# Minibinder variants against a Chloroflexota methylated-DNA--[protein]-cysteine S-methyltransferase

Target sequence (possibly a single domain of the protein): MSSLRFGRVESPIGPIWVGETDAGVAACSRADSPEPMLAGLSRRFPGVEPVAADVGAAWAKEGSRAPLDLRGFSAFDAAVYRAVAAIPAGETLTYGDVAALVGAPGAGRAAGGAMARCPLFPAVPCHRVVRASDGWSGWGGDVGLKRRLLAAERR

Starting binder, 88 residues: MEDLSKVVRILLALVEKEGYFADQVDKDEVEILRRMISRIARGSNVSRGIFRAAEELLDLIIDKVRDEEDKKFLEDFLEKLKEAERRR

Here is the predicted structure of the unmutated complex.
Amino acid sequence: MSSLRFGRVESPIGPIWVGETDAGVAACSRADSPEPMLAGLSRRFPGVEPVAADVGAAWAKEGSRAPLDLRGFSAFDAAVYRAVAAIPAGETLTYGDVAALVGAPGAGRAAGGAMARCPLFPAVPCHRVVRASDGWSGWGGDVGLKRRLLAAERR
Amino acid sequence: MEDLSKVVRILLALVEKEGYFADQVDKDEVEILRRMISRIARGSNVSRGIFRAAEELLDLIIDKVRDEEDKKFLEDFLEKLKEAERRR
């Protein structure tokens, strides 16, 4: 891979930075600066110079499935993100569900760790993964945002 | 379980066949679908989320299938998943 593009787009959660390759979305960030996202991308795609450009963002505006470039992650993390990306708007899975879907039943805590490391929200809809005990808590620590997104998707 | 194996074999064969899909189908997505269907086939305590994820992913794949006989087979299987969801 020799092409890595990035830009800022509008989304239902406000403006976000998006990094992409020809294979798809490689990272997203809600940070004010693209630099943290770009630093992470440099580690995954060494020697590839990111270029500021218009990036495709239809998936962000419509809430539709984004094509993903998951190269540079561990096999486990990539499998988790792919499984989470399959959760439709209006639905949730538990961390245990995600672990089972990636071939590691019983590894819900490890799936939670992968989610905490995920640099692809909202292209990977991390807010749709919940704890079995209360159905709402989990990923990201921003429970208010999670509640708003889940409520909006259930309408 | 026999239906699950047949669906997986058909999906993998379609992925291997050059020019069969309008868009590319990822083998990793097929494996995730296989595991969703396997959990559904084993029965108890399968969440609505797993049913809906499997149905949506299968529907996306069906939309890309060009061979009408294969498409009809997969559509019939999708209806079986929806019926199983209604019975849960």

All structures here were computed rather than measured, so every effect on binding is a prediction.

## Helix 4 near target P88 and R65

The binder variant D23R+E56S showed a predicted gain in affinity over the starting design. Position 23, in helix 2, had no persistent target contact as either aspartate or arginine. In helix 4, E56 had rested against target P88, whereas the smaller S56 only grazed it, and binder R35 lost its contact with target G103. These contacts do not explain the gain, and neither mutation was tested alone. Both were carried forward, and this variant became the parent, the design against which the next variants were compared.

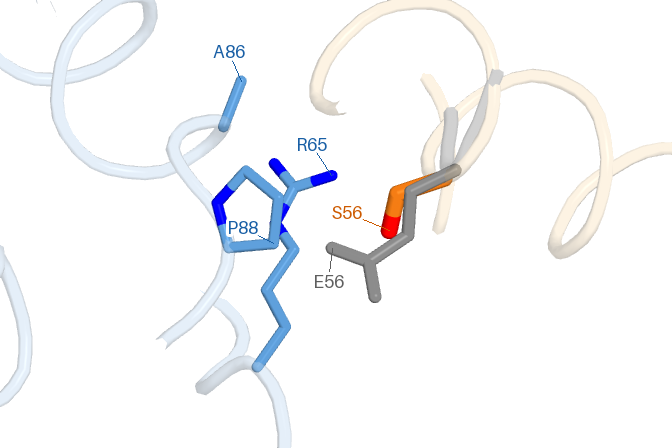
E56S near target R65, A86 and P88, with the old side chain in gray, the new one in orange and target residues in blue. In every panel, a dashed line is a polar contact in that particular model; only those that persist from model to model count as bonds in the text.

One would expect the L57F+L60Q variant to bind more weakly than the parent. Binder L57 had sat against target A86, but F57 left that contact and only brushed target R65. Position 60 was marginally in contact with R65 as either leucine or glutamine. Although binder E29 gained contact with target R82, losing the nonpolar fit at A86 and making position 60 polar may have cost more. The parent was retained.

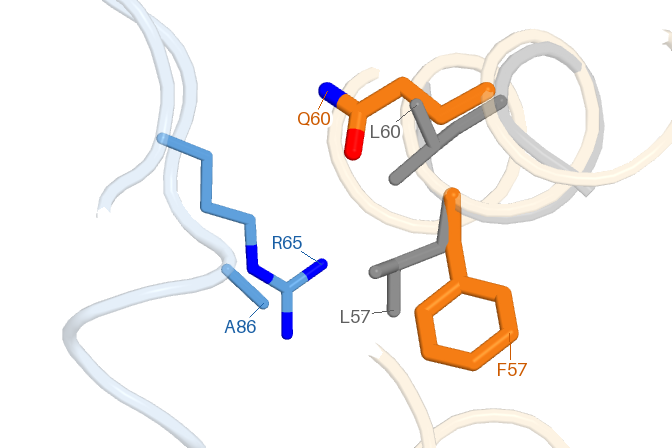
L57F+L60Q, shown with target R65 and A86.

## Helices 3 and 4 at target D97 and L101

In the models, R35Q+G49D appeared to compromise binding. R35, in helix 3, had lain against target L101 and hydrogen-bonded to its backbone, while the shorter Q35 hardly reached it. G49, in helix 4, had skimmed target E91, T92 and L93. Aspartate there brought a negative charge close to target D97, a likely source of repulsion.

The binder also shifted. Its D26 exchanged a salt bridge with target R82 for one with R65, its I32 moved from R82 toward A86, and its R39 lost the salt bridge to D97. Neither mutation was kept.

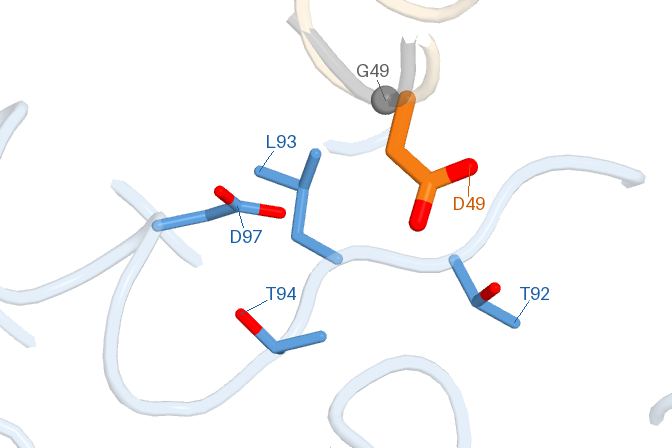
G49D near target T92, L93, T94 and D97, with the parent binder superposed on the new pose.

With M36G+S56A, predicted binding fell sharply. No reliable placement on the target was obtained, so the new contacts are unknown. In the parent, binder M36 had covered target L101 and S56 had lightly touched target P88. Glycine removes a hydrophobic side chain and tends to destabilize a helix, making M36G a plausible cause, though it was not separated from S56A. The variant was discarded.

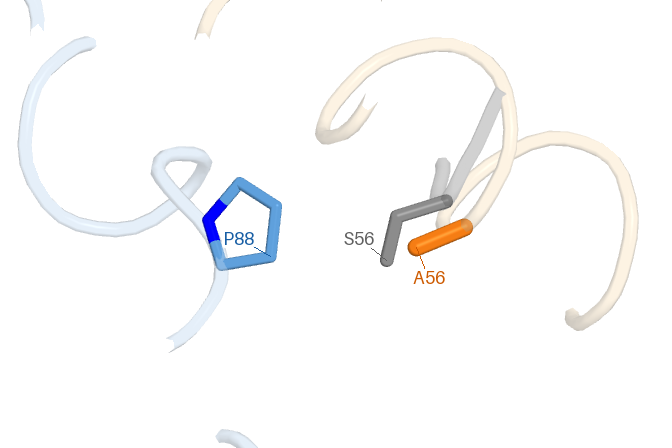
S56A beside target P88, with the variant superposed on the parent's pose.

Variant R39A+I50R showed a large predicted loss in affinity. Binder R39 had formed a salt bridge with target D97, and A39 made no lasting contact. Binder I50 had rested against target L93 and D97. Its replacement, R50, took over the pairing with D97 but no longer met L93. A salt bridge from this new position apparently could not substitute for the original combination of a charge at 39 and a hydrophobic side chain at 50. The parent was unchanged.

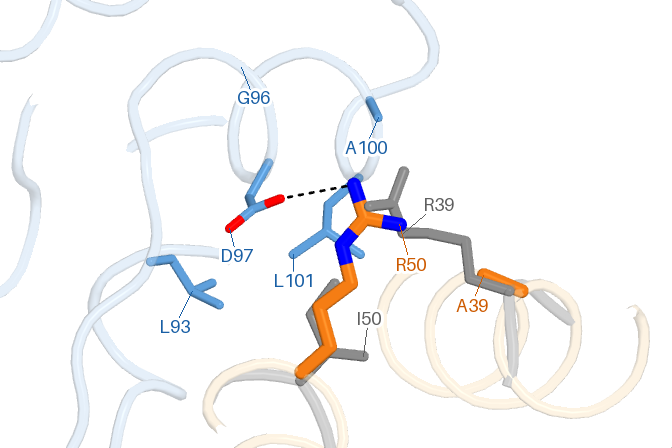
R39A+I50R, shown with target L93, G96, D97, A100 and L101.

The I50S+L57F variant would be expected to bind far more weakly than the parent. The small, polar S50 barely reached target L93 and D97, while F57 this time preserved the contact with target A86. Elsewhere, binder D28 lost its hold on target R82, and binder E29 moved its salt bridge from target R65 to R82. New contacts from binder R35 to target G103 and binder R52 to target P88 did not make up the deficit. The result again suggested a need for nonpolar bulk at position 50, although L57F may have contributed. Both mutations were dropped.

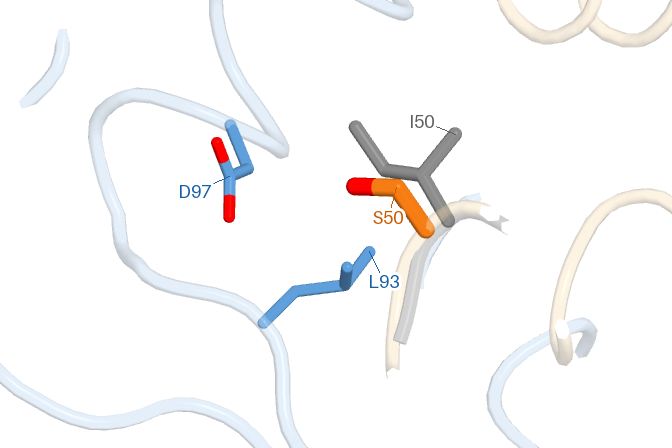
I50S, shown with target L93 and D97.

## Around target R82 and A86

D28E+E29D appeared to be neutral for predicted binding. Both helix 3 positions stayed acidic, with their side-chain lengths exchanged. E28 still lay against target R82 but lacked the salt bridge that D28 had made. D29 paired with both target R65 and R82, where E29 had paired only with R65. Binder I50 also picked up contact with target L101. In effect, a bridge to R82 passed from one residue to its neighbor, which may explain the even result. The parent was kept.

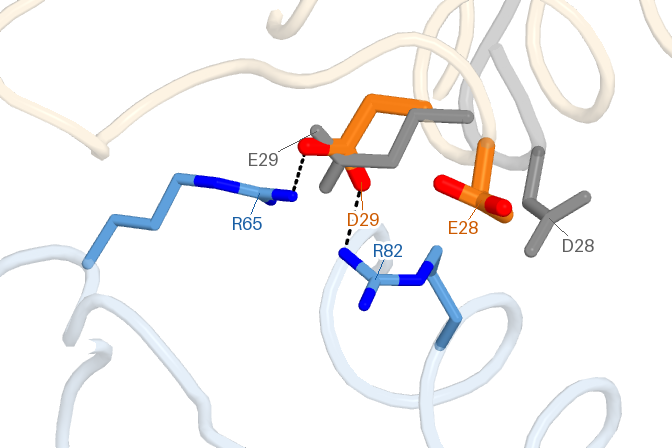
D28E+E29D, shown with target R65 and R82.

Modeled binding went down with E29Q+I32T. Neutral Q29 could not maintain the salt bridge to target R65 and only skirted R65 and A86. Binder I32 had lain across target R82 and A83, whereas the smaller, more polar T32 contacted A86 instead.

The pose shifted, breaking the salt bridges from binder D26, R39 and R48 to target R82, D97 and E91, respectively. New contacts, including a hydrogen bond from binder S47 to target D97, seemed insufficient to replace them. The variant was not carried forward.

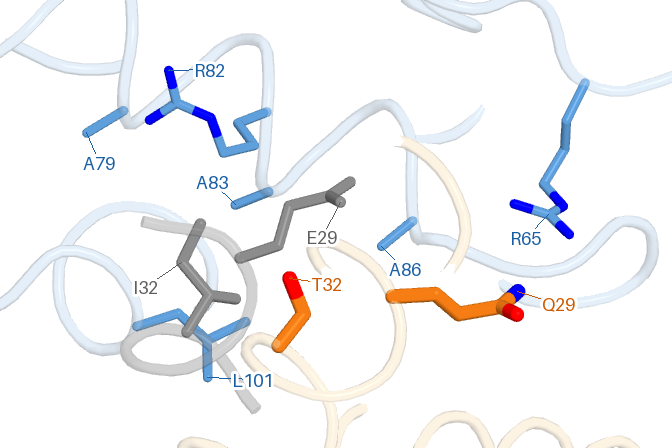
E29Q+I32T, shown with target R65, A79, R82, A83, A86 and L101.

Variant D26Q+L57W showed a predicted loss in affinity. D26, in the binder loop preceding helix 3, had paired with target R82, and Q26 made no sustained contact. W57 stayed against target A86 and added a hydrogen bond to its backbone. Binder S47 and I50 gained contacts with target D97 and L101, but binder R39 and R48 lost their salt bridges to target D97 and E91. The lost charge pairs probably outweighed the additions, and the parent stood.

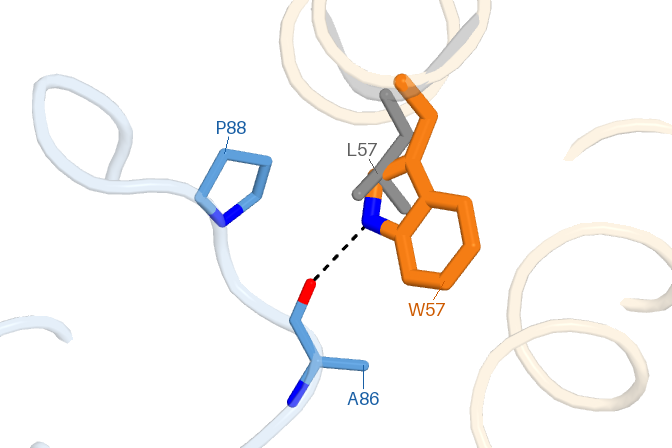
L57W near target A86 and P88, with the parent binder superposed on the new pose.

One would expect D28I+I50M to bind more tightly than the parent. I28 gave up the salt bridge to target R82 but remained against that residue and extended to target A79. The inner part of an arginine side chain is aliphatic, so it can accommodate a hydrophobic neighbor. The longer, flexible M50 retained the contacts with target L93 and D97 and also reached L101. Binder E29 and R35 gained contacts with target R82 and G103, respectively.

Wider nonpolar coverage is a reasonable explanation, though the gain cannot be divided between the sites. Both mutations entered the new parent.

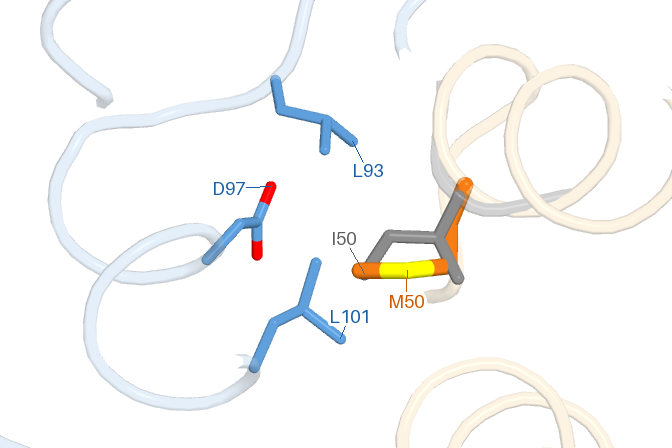
I50M, shown with target L93, D97 and L101.

## The binder's edges and helical faces

In the models, E2S+L60F appeared to boost binding. Position 2, in the binder's N-terminal loop, had no stable target contact before or after. At position 60 in helix 4, leucine and phenylalanine both lay against target R65. An aromatic ring offers arginine a broad surface and a possible cation–π interaction, but the contacts did not establish this, and an indirect effect of E2S remained possible. This variant became the parent.

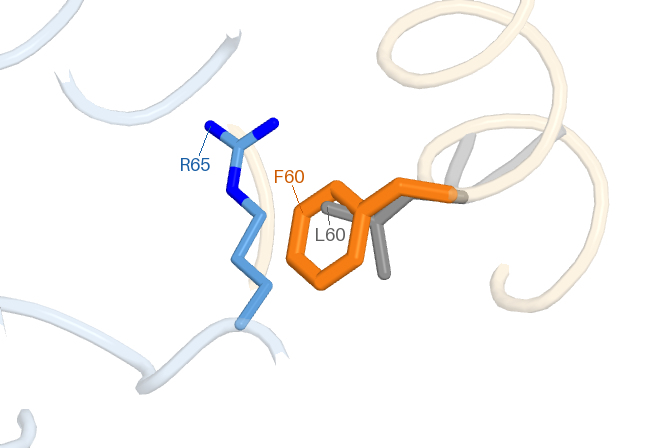
L60F beside target R65.

With Q24H+M36I, predicted binding declined. Position 24, in helix 2, stayed clear of the target, and I36 contacted target L101 as M36 had. The differences lay elsewhere: binder R39 lost its salt bridge to target D97, and binder M50 lost contact with target L93. Binder R23 gained a hydrogen bond to the backbone of target D22, and binder A53 met target A86. The shorter, β-branched isoleucine may have disturbed the neighboring fit despite being hydrophobic. Neither mutation was retained.

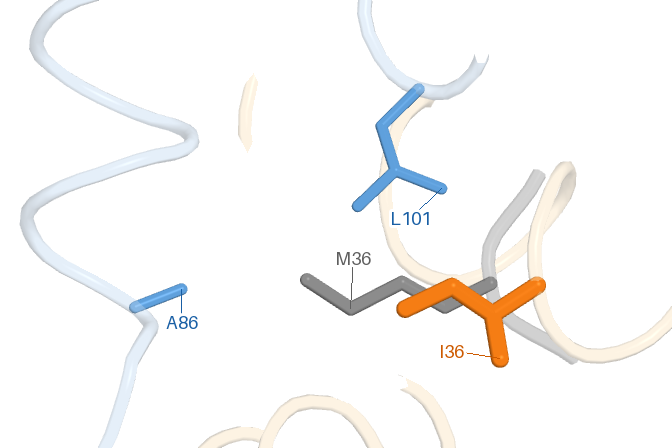
M36I, shown with target A86 and L101.

Variant E29I+G49E showed a large predicted loss in affinity. Its position on the target was too uncertain for contacts to be assigned. In the parent, binder E29 had bridged target R65 and R82, which isoleucine cannot do. Binder G49 had lain close to target E91, T92 and L93, where glutamate would add bulk and negative charge to an already acidic region. Either mutation could have been responsible, and both were set aside.

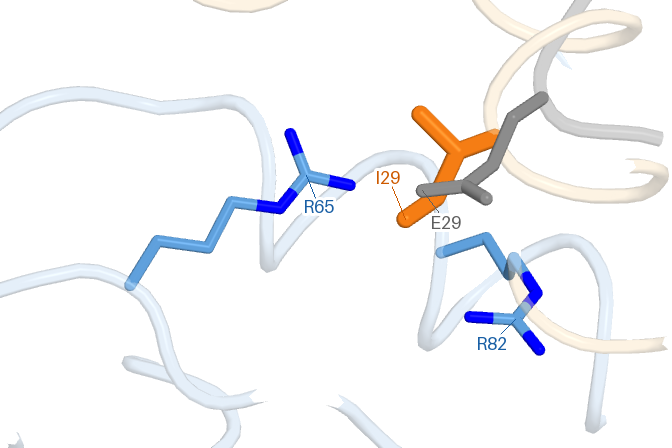
E29I near target R65 and R82, with the variant superposed on the parent's pose.

The I32F+L57M variant would be expected to bind more weakly than the parent. F32 kept the contacts with target R82 and A83 and spread to A86 and L101, while M57 moved from target A86 to P88. The binder shifted, with its Q24 and E29 making new contacts at target R65 and its R39 meeting target A100. However, binder D26 detached from target R82 and binder I28 from target A79. The larger ring may have won its own contacts at the expense of its neighbors' contacts. The parent was retained.

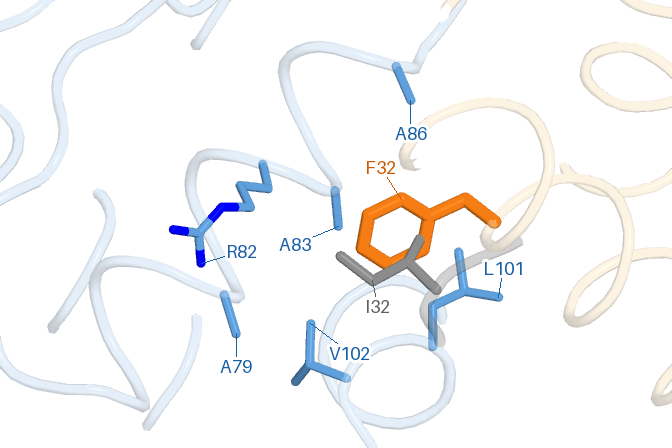
I32F, shown with target A79, R82, A83, A86, L101 and V102.

R48Y+A53Y appeared to compromise modeled binding severely. Binder R48 had formed a salt bridge with target E91, and Y48 found no steady partner. Binder A53 had only grazed target A86, I87 and P88. In contrast, Y53 pressed against target A83, A86, I87, L93 and L101 and hydrogen-bonded to the A83 backbone, while binder L57 lost A86. The missing salt bridge, crowding by Y53, or both may have outweighed these extensive new contacts. The variant was discarded.

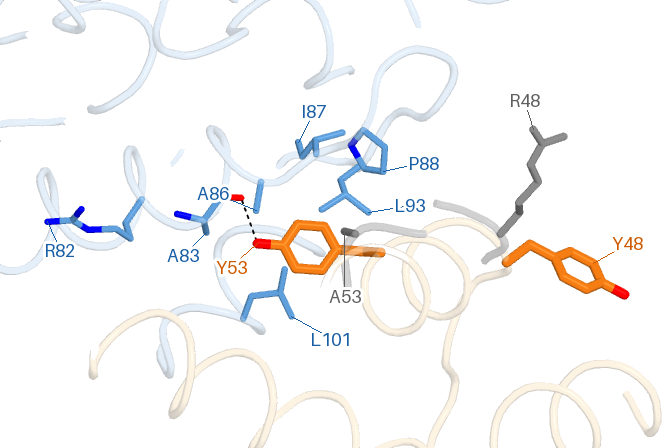
R48Y+A53Y, shown with target R82, A83, A86, I87, P88, L93 and L101.

Predicted binding dropped steeply with R35M+S56N. M35 lay against target D97 and L101 but lacked the hydrogen bond from R35 to the L101 backbone and its contact with target G103. N56 no longer touched target P88, and binder D26 and I32 lost their close packing with target R82. As with R35Q, the loss was consistent with a need for arginine's reach and hydrogen-bond donors, though neither replacement was tested alone. The parent stayed in place.

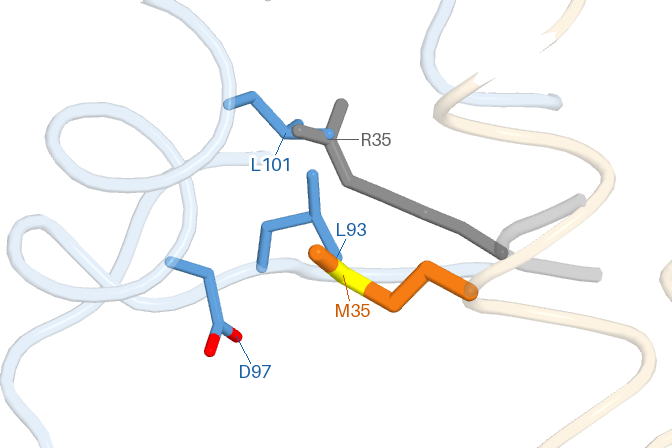
R35M near target L93, D97 and L101, with the parent binder superposed on the new pose.

## The assembled interface

The best design carried E2S+D23R+D28I+I50M+E56S+L60F. It was predicted to bind far better than the starting design, and its interface was modeled with confidence.

Final sequence: MSDLSKVVRILLALVEKEGYFARQVDKIEVEILRRMISRIARGSNVSRGMFRAAESLLDFIIDKVRDEEDKKFLEDFLEKLKEAERRR

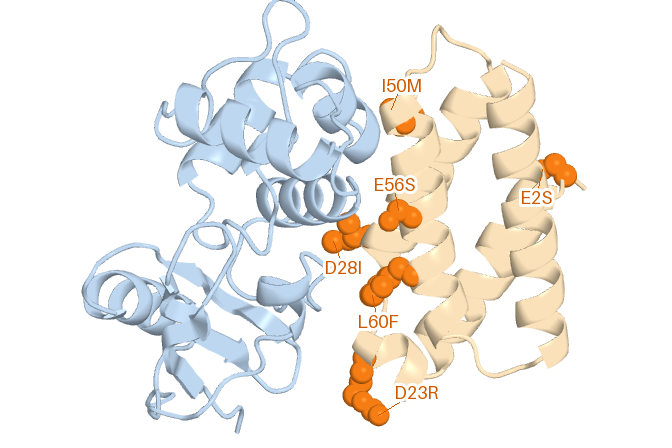
The final complex, with the target in pale blue, the binder in pale orange and side chains that differ from the start as orange spheres.

The predictions favor a binder that covers the target's nonpolar surface while matching the charges around it. Because mutations came in pairs, the preferences at individual positions are inferences.

The favored nonpolar side chains were I28 and I32 along target A79, R82 and A83, M36 and M50 over the target L93 and L101 patch, and L57 at target A86. An aromatic F60 suited target R65, and a small S56 sat at target P88. Among charged residues, the models favor acids at binder positions 26 and 29 facing target R82 and R65, with aspartate also tolerated at 29. They favor arginines at 39 for target D97, at 48 and 52 for target E91, and at 35 for the target L101 backbone.

The predictions argue against acids in place of binder G49, polar or charged residues at 50, glycine or isoleucine at 36, and large aromatics at 32, 53 or 57. Added contacts were generally unfavorable when the surrounding salt bridges were lost with them.